The target is a bacterial phosphate acetyltransferase.

Target sequence: MIKKLDQMFDALKNQDRKKLVAAWANDAHTIGAVSEAIDKGIVDGILVGDQQVIKQTCESEGIDIGKFTIMHVDSDVEAANKSVEMVANGDGDVLMKGLLSTDKYMRGILNKEYGLLPPKGILSHVTVIQNPKYHKLLVVGDVAVIPQPDLKQKVAITNYLIHAAKSLGVEKPKVAAISASEQVIADLPSSSEATILAKMSERGQIKGGIVEGPLALDLAVDKASAQVKKIDSEVAGDADCLLFPNIESGNVFYKTSTKLSDTELGAVVAGAKVPAVLSSRGDSTQTKLYSIALAALMSK

Starting minibinder sequence: NYFDDDEGMNELYRQALENHLENKLLDQGKTGDAQPFFDQDFSGMTEDEMVEALQDFFRSHGATISEAEARKVIRLFLAFR

Modelled complex:
């Protein structure tokens, strides 16, 4: 079981290296992140972009261009399409956004021509959080993509959280379906849907983990609180995964973690045939590396 | 960080809505792209007119969407357009 994010690097060194495809790798931030991931031994790197810009960038940054496989394209839309085609066809294991707008990147992933997203596929966001106040990693979702998930979408998100936790070495992930209270409240969708998800888990309709809910956050992560309320569940006070009922609750948790506490994280877009890394200019180098490592662990 | 970029966040939400509608078509054995529906000019339309337009969009593909589900989608689109 991986309990700290930097332990992902050692776990990946004991596996065959995954192939990362960087869509429109036309900048130093993208090339640098892929170069560091290669140096850590966690991926092989395929750069899709303008070959001349990549060459010039490697020269100015002092990066050995020989570390990469380069696939030349003439535009960012071509890079998105080519990169998606490559990973959909099995020529890459991880997709990463380069100097490409989020719109064009996601349009590529959703493009039905390539089949990267299976029929009826649901894209969602998975974050793995390291908080020094918690005794293990927390896998959380959806904090960024689906504003008001319905029950089918919540089942899909739950499966992605279970998959991510298993990729971190958790044998049977404990999923807390978050609501305002542990009381079952029929007219509160977060509560009623958490109840349904927990029963679906009990009946084997959700596999590979244990879903418990509704749970307030403190009952999910704090053993003292769970003991006071006498919640008879393995999940209470020891969750591996937090399923949020809506983007507002998930995003508040995410931003509280990143802006108001000493957390580190990695994140991926899940639901396609391969995990996809979204990089941003506000992400630290370490966050980018954790996201690449998480994606590599979750792939295949 | 796309979390800090309002246009980036709105675009993610819009694409999630498009994919959601396309999956609802597939649940009914139909295919279609939802992007053209959201690309049209809605100026001068009320929420009720947009809900009817989305129901008409589903009917034009040989499918249906309830008023409640269509209204949920339209309200999310209006919130994040």

Every structure and binding effect described here is predicted, not measured.

What does the binder mutation Glu11Arg do to predicted affinity? It leaves it about the same. Glu11, on the binder's first helix, forms a salt bridge with target Arg107 but also sits against the like charge of target Asp103. Arg11 holds no steady contact, so losing an attraction and a repulsion together may even out. The starting design remains the template, the best design so far and the one that receives new mutations.

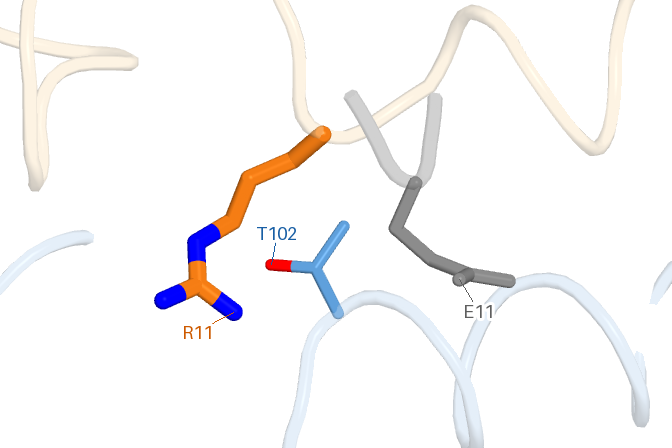
Glu11Arg near target Thr102, with the old binder laid onto the new pose, the old side chain gray, the new one orange and the target blue. Each close-up shows one of several predicted models, with close polar atoms joined by dashes; the description keeps to bonds found in a majority of the models.

Does Gln15Leu compromise binding? It doesn't; it is predicted to strengthen it. Gln15, also on the first helix, hydrogen-bonds to target Asp103 while lying against target Met106, Arg107 and Leu110. Leucine gives up the hydrogen bonds and keeps the packing, which suggests that this largely nonpolar patch prefers a hydrophobic partner. This mutant becomes the template.

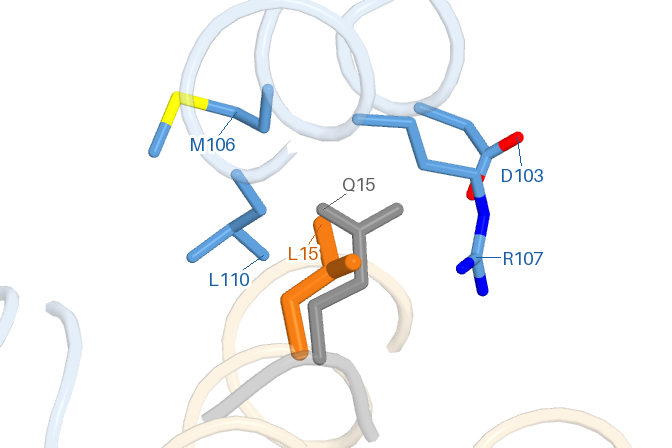
Gln15Leu with target Asp103, Met106, Arg107 and Leu110.

Are Tyr2Ile, Asn19His and Gln35Glu together enhancing, neutral or detrimental? Strongly detrimental, by prediction. In the binder's opening loop, Ile2 trades target Leu278 for Ala144. On the first helix, His19 keeps a hydrogen bond to the target backbone at Gly121 but loses the one at Leu123. On the second helix, Glu35 lets go of target Arg107. Any of these could contribute, and none is kept.

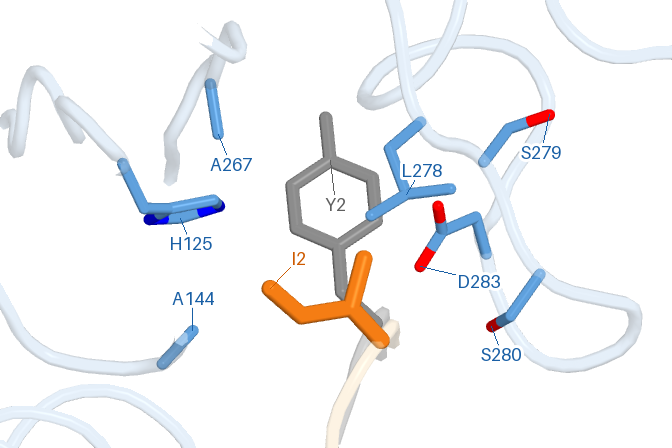
Tyr2Ile with target His125, Ala144 and Leu278.

Should you worry that Asn1Ser might wreck binding? No, predicted binding hardly moves. At the binder's tip, serine preserves asparagine's hydrogen bond to target Tyr254, and the bonds to target Ser280 and Asp283 come from the binder backbone, which both residues share. The template stays.

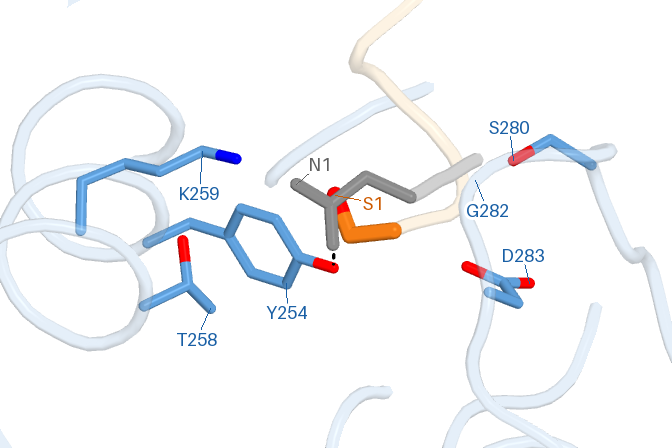
Asn1Ser with target Tyr254, Ser280 and Asp283.

What do Asn1Gly and Tyr2Asp do to affinity? They leave it roughly unchanged in the model. Gly1 loses the tip's hydrogen bonds, and Asp2 gives up tyrosine's packing against target His125 and Leu278. Binder Asp5 gains a salt bridge to target Arg281, so the loop may compensate by attaching differently. Neither mutation is carried forward.

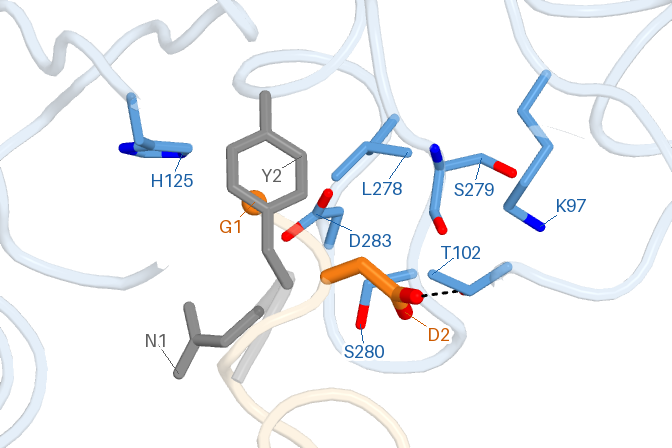
Tyr2Asp and Asn1Gly with target Thr102, His125, Leu278 and Ser280.

Does Asn1His weaken binding? No, predicted binding is intact. Histidine abandons the hydrogen bonds to target Tyr254, Ser280 and Asp283 and rests against target Leu265 instead. The binder's first position seems to accept quite different side chains, and the template keeps Asn1.

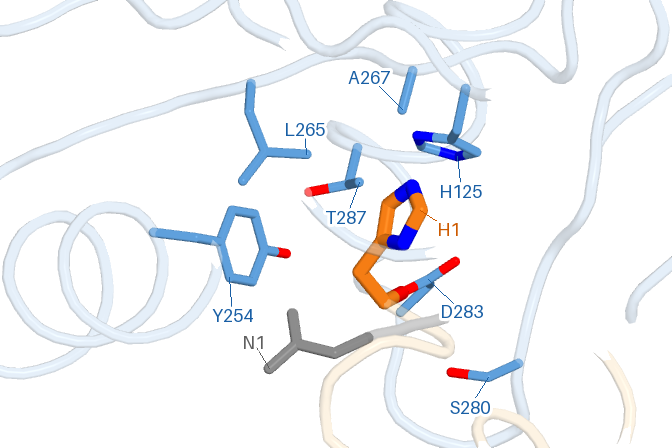
Asn1His with target Tyr254, Leu265, Ser280 and Asp283.

How would you classify Phe3His, Glu11Arg and Ala53Leu together: enhancing, neutral or detrimental? Enhancing, according to the prediction, though the contacts don't readily explain why. Phe3 lies against target His125, Val143, Ala144 and Tyr254, whereas His3 only grazes that area. Arg11 still touches target Asp103, now with a complementary charge, but loses a hydrogen bond to its backbone. Position 53, on the binder's third helix, has no steady target contact before or after. No single mutation can take the credit, and all three enter the template.

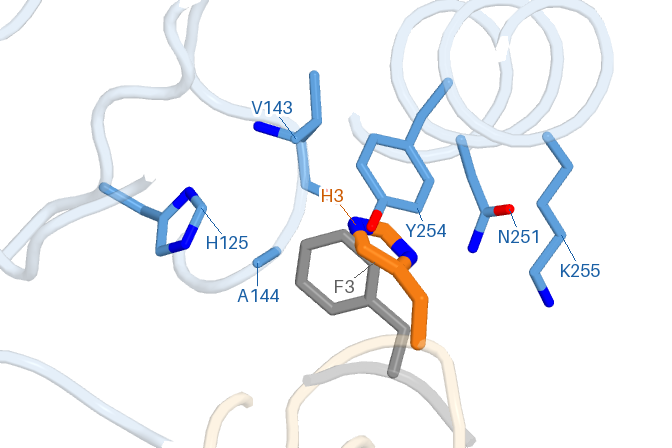
Phe3His with target His125, Val143, Ala144 and Tyr254.

Is there reason to worry about Leu12Phe? Yes, binding is predicted to worsen greatly. Leu12, on the binder's first helix, nestles among target Thr102, Met106, Val145 and Leu278. Phenylalanine retains only Met106 and Val145, while binder Tyr13 and Leu15 lose their respective contacts with target Val145 and Leu110. The larger, rigid ring may unsettle how the helix sits in this template, which keeps its leucine.

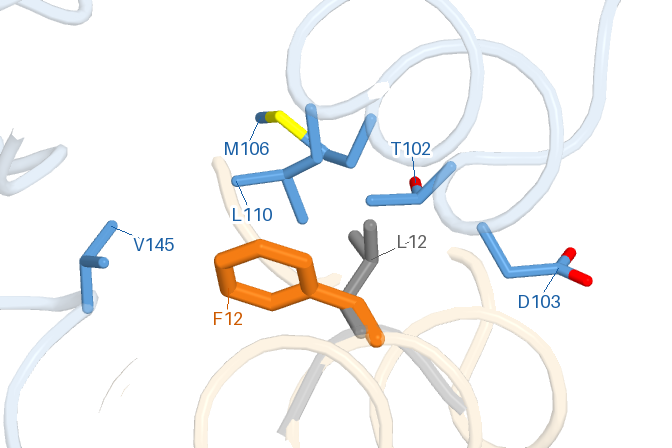
Leu12Phe with target Thr102, Met106 and Val145, the old binder laid onto the new pose.

What happens to affinity with Tyr2Ile, Leu12Phe and Tyr13His? It is predicted to fall. Binder Tyr2 spans target His125, Ala144, Tyr254 and Ala267, but the smaller Ile2 reaches only Ala144. Phe12 loses target Leu278, while neighboring His13 adds a hydrogen bond to the backbone of target Val145. The lost packing may outweigh that bond, and the mutant is set aside.

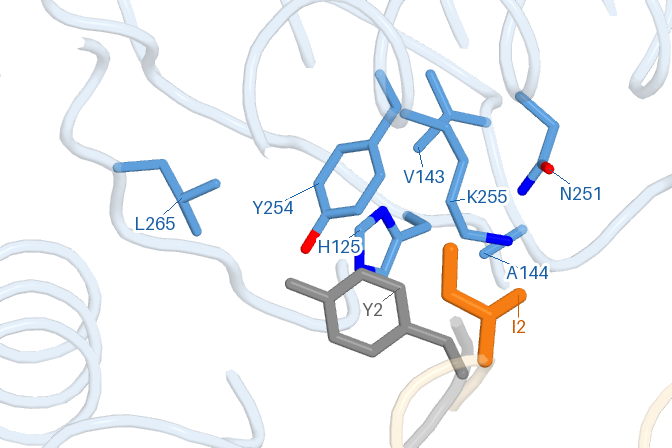
Tyr2Ile with target His125, Ala144 and Tyr254.

Do Asp4Asn, Glu22Val and Leu26Ser compromise binding? Yes, predicted binding suffers. In the binder's loop, Asn4 drops a hydrogen bond to target Ser280. On the first helix, uncharged Val22 cannot keep the salt bridge to target Lys112, and the short Ser26 touches target Lys120 but no longer Pro119. These losses cannot be weighed separately, and the template is unchanged.

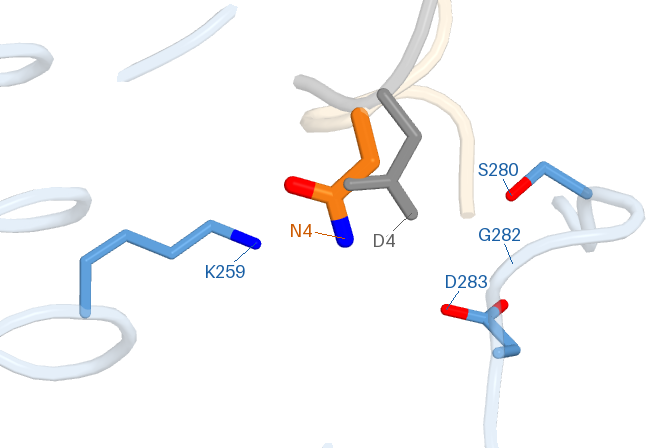
Asp4Asn with target Lys259, Ser280 and Asp283.

Is the combination of Asn1Ser, Leu12Phe and Gln35Glu enhancing, neutral or detrimental? Detrimental, in the model. The binder shifts on the target, with Ser1 releasing target Ser280, Phe12 losing target Thr102 and Leu278, and Glu35 giving up a hydrogen bond to target Arg107. Glutamate forms no salt bridge in its place, so a nearby opposite charge does not guarantee a pair. Leu12Phe, harmful alone in this template, could account for the decline. Nothing is kept.

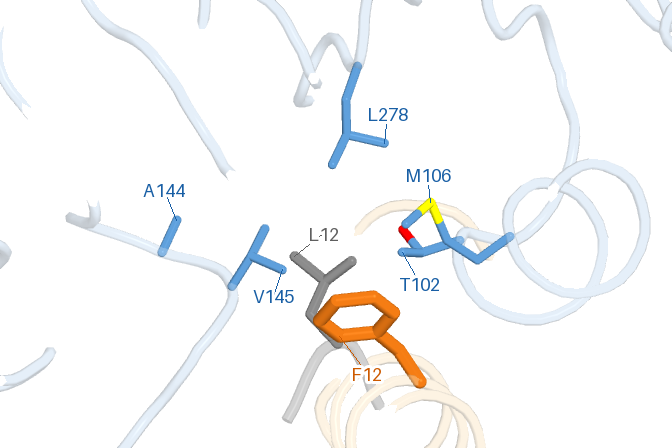
Leu12Phe with target Thr102, Met106, Val145 and Leu278.

Should Tyr13His on its own concern you? No, it is predicted to leave binding about where it is. Like tyrosine, histidine lays a ring against target Pro147 and Ile247, and it exchanges packing on target Val145 for a hydrogen bond to that residue's backbone. The trade appears even, and Tyr13 stays.

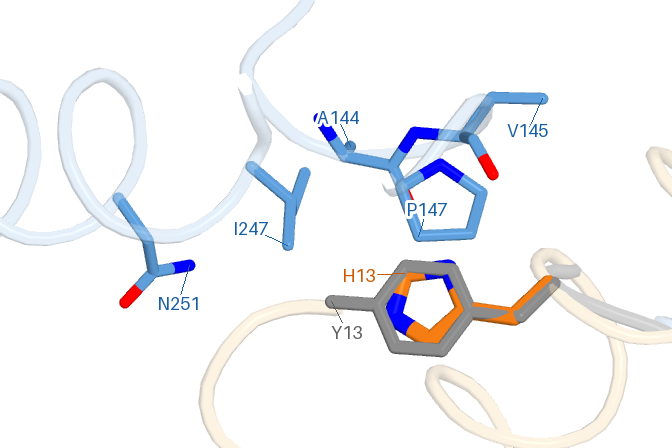
Tyr13His with target Val145, Pro147 and Ile247.

What do Tyr2Arg, Glu18Lys and Leu26Arg do to affinity? They are predicted to reduce it sharply. In the template, Tyr2 covers the patch around target His125, Glu18 pairs with target Arg107, and Leu26 leans on target Pro119 and Lys120. The mutant cannot be placed reliably, so its contacts are unknown. Repulsion from the target's arginine and lysine is plausible but remains a guess, and the template stands.

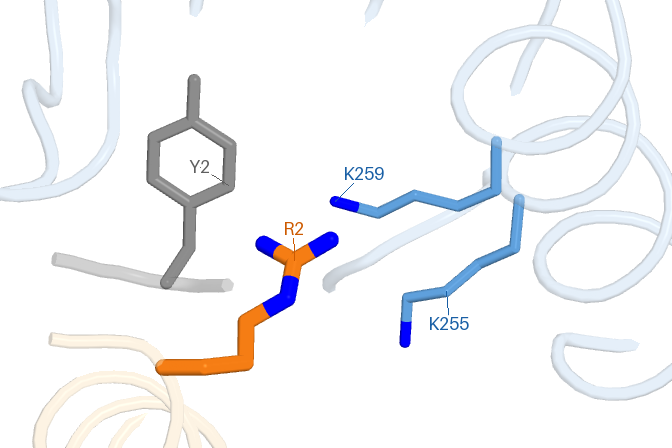
Tyr2Arg with target Lys255 and Lys259, the old binder laid onto the new pose.

Do Leu15Val, His20Tyr and Leu26His, all on the first helix, undermine binding? No, modelled binding holds about level. Val15 still offers a hydrophobic surface to target Met106 and Leu110, though it misses Arg107. Tyr20 loses histidine's hydrogen bond to target Gln153, and His26 covers target Pro119 and Lys120 as leucine does. Enough packing apparently survives, but the mutant does not replace the template.

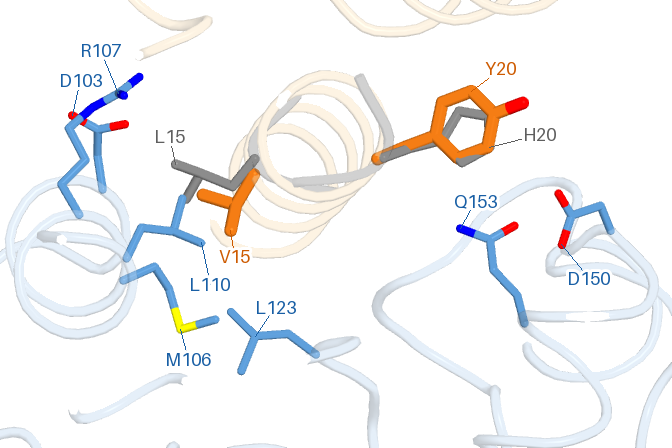
Leu15Val and His20Tyr with target Met106, Leu110, Asp150 and Gln153.

Would you call Leu12Phe with Ala16Ile enhancing, neutral or detrimental? Enhancing, the prediction says. The two positions lie one helical turn apart. Phe12 keeps target Thr102, Met106 and Val145 but loses Leu278, and Ile16 keeps target Val145 but loses Ile146. The binder shifts, and its Tyr2 gains a backbone hydrogen bond to target Thr102 and contacts with target Ser279 and Ser280, while its Glu18 parts from target Arg107.

Since Leu12Phe alone is predicted to be far worse in the same template, Ala16Ile makes the difference, perhaps by seating the helix in a way that accommodates the ring. Ala16Ile is not tried alone, so whether phenylalanine adds anything is unknown. Both enter the template.

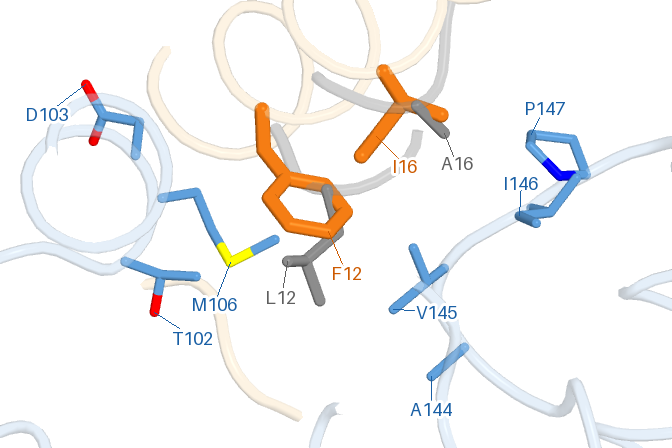
Leu12Phe and Ala16Ile with target Thr102, Met106, Val145 and Ile146.

Need you fear for binding with Leu26Glu? No, it is expected to stay about the same. Glutamate keeps leucine's contact with target Lys120, adding a hydrogen bond to its backbone and a salt bridge to target Lys112. The cost of drawing charged groups out of water may offset these gains, and Leu26 is retained.

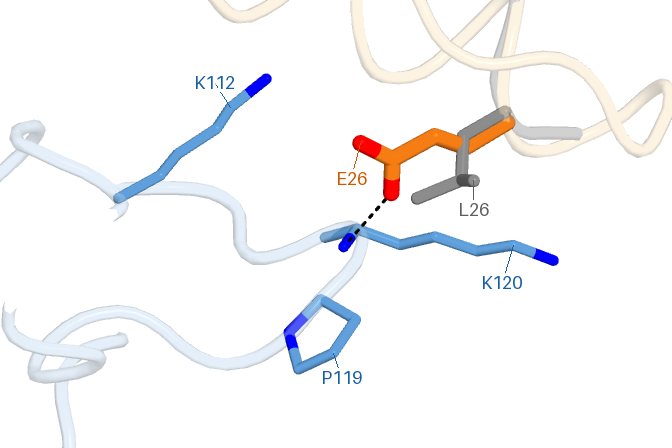
Leu26Glu with target Lys112, Pro119 and Lys120.

The best design overall carries Phe3His, Glu11Arg, Leu12Phe, Gln15Leu, Ala16Ile and Ala53Leu. It is predicted to bind far better than the start, and its interface is modelled with confidence.

Final sequence: NYHDDDEGMNRFYRLILENHLENKLLDQGKTGDAQPFFDQDFSGMTEDEMVELLQDFFRSHGATISEAEARKVIRLFLAFR

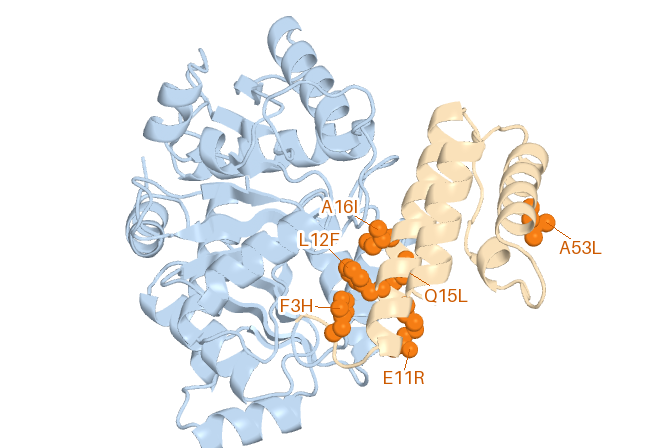
The whole final complex, with the target pale blue, the binder pale orange and the side chains that differ from the start as orange spheres.

The predictions favor a binder whose first helix presents a hydrophobic center to target Met106, Val145 and Pro147. That means a nonpolar side chain such as leucine at binder position 15, a ring such as tyrosine or histidine at 13, and phenylalanine at 12 paired with isoleucine at 16. Farther along, the favored design is polar: binder Asn19 and Asn23 hydrogen-bond to the target backbone around Gly121, while binder Glu22 and Asp27 meet target lysines. These recur in the models, though their individual worth is untested.

In the binder's opening loop, position 1 is permissive. Tyr2 makes broad contact in the best design, although an earlier template tolerates its loss. The predictions argue against Phe12 while position 16 is still alanine, against combinations that strip polar contacts from positions 19 and 35 or 4 and 22, and against placing positive charges at 2, 18 and 26 together.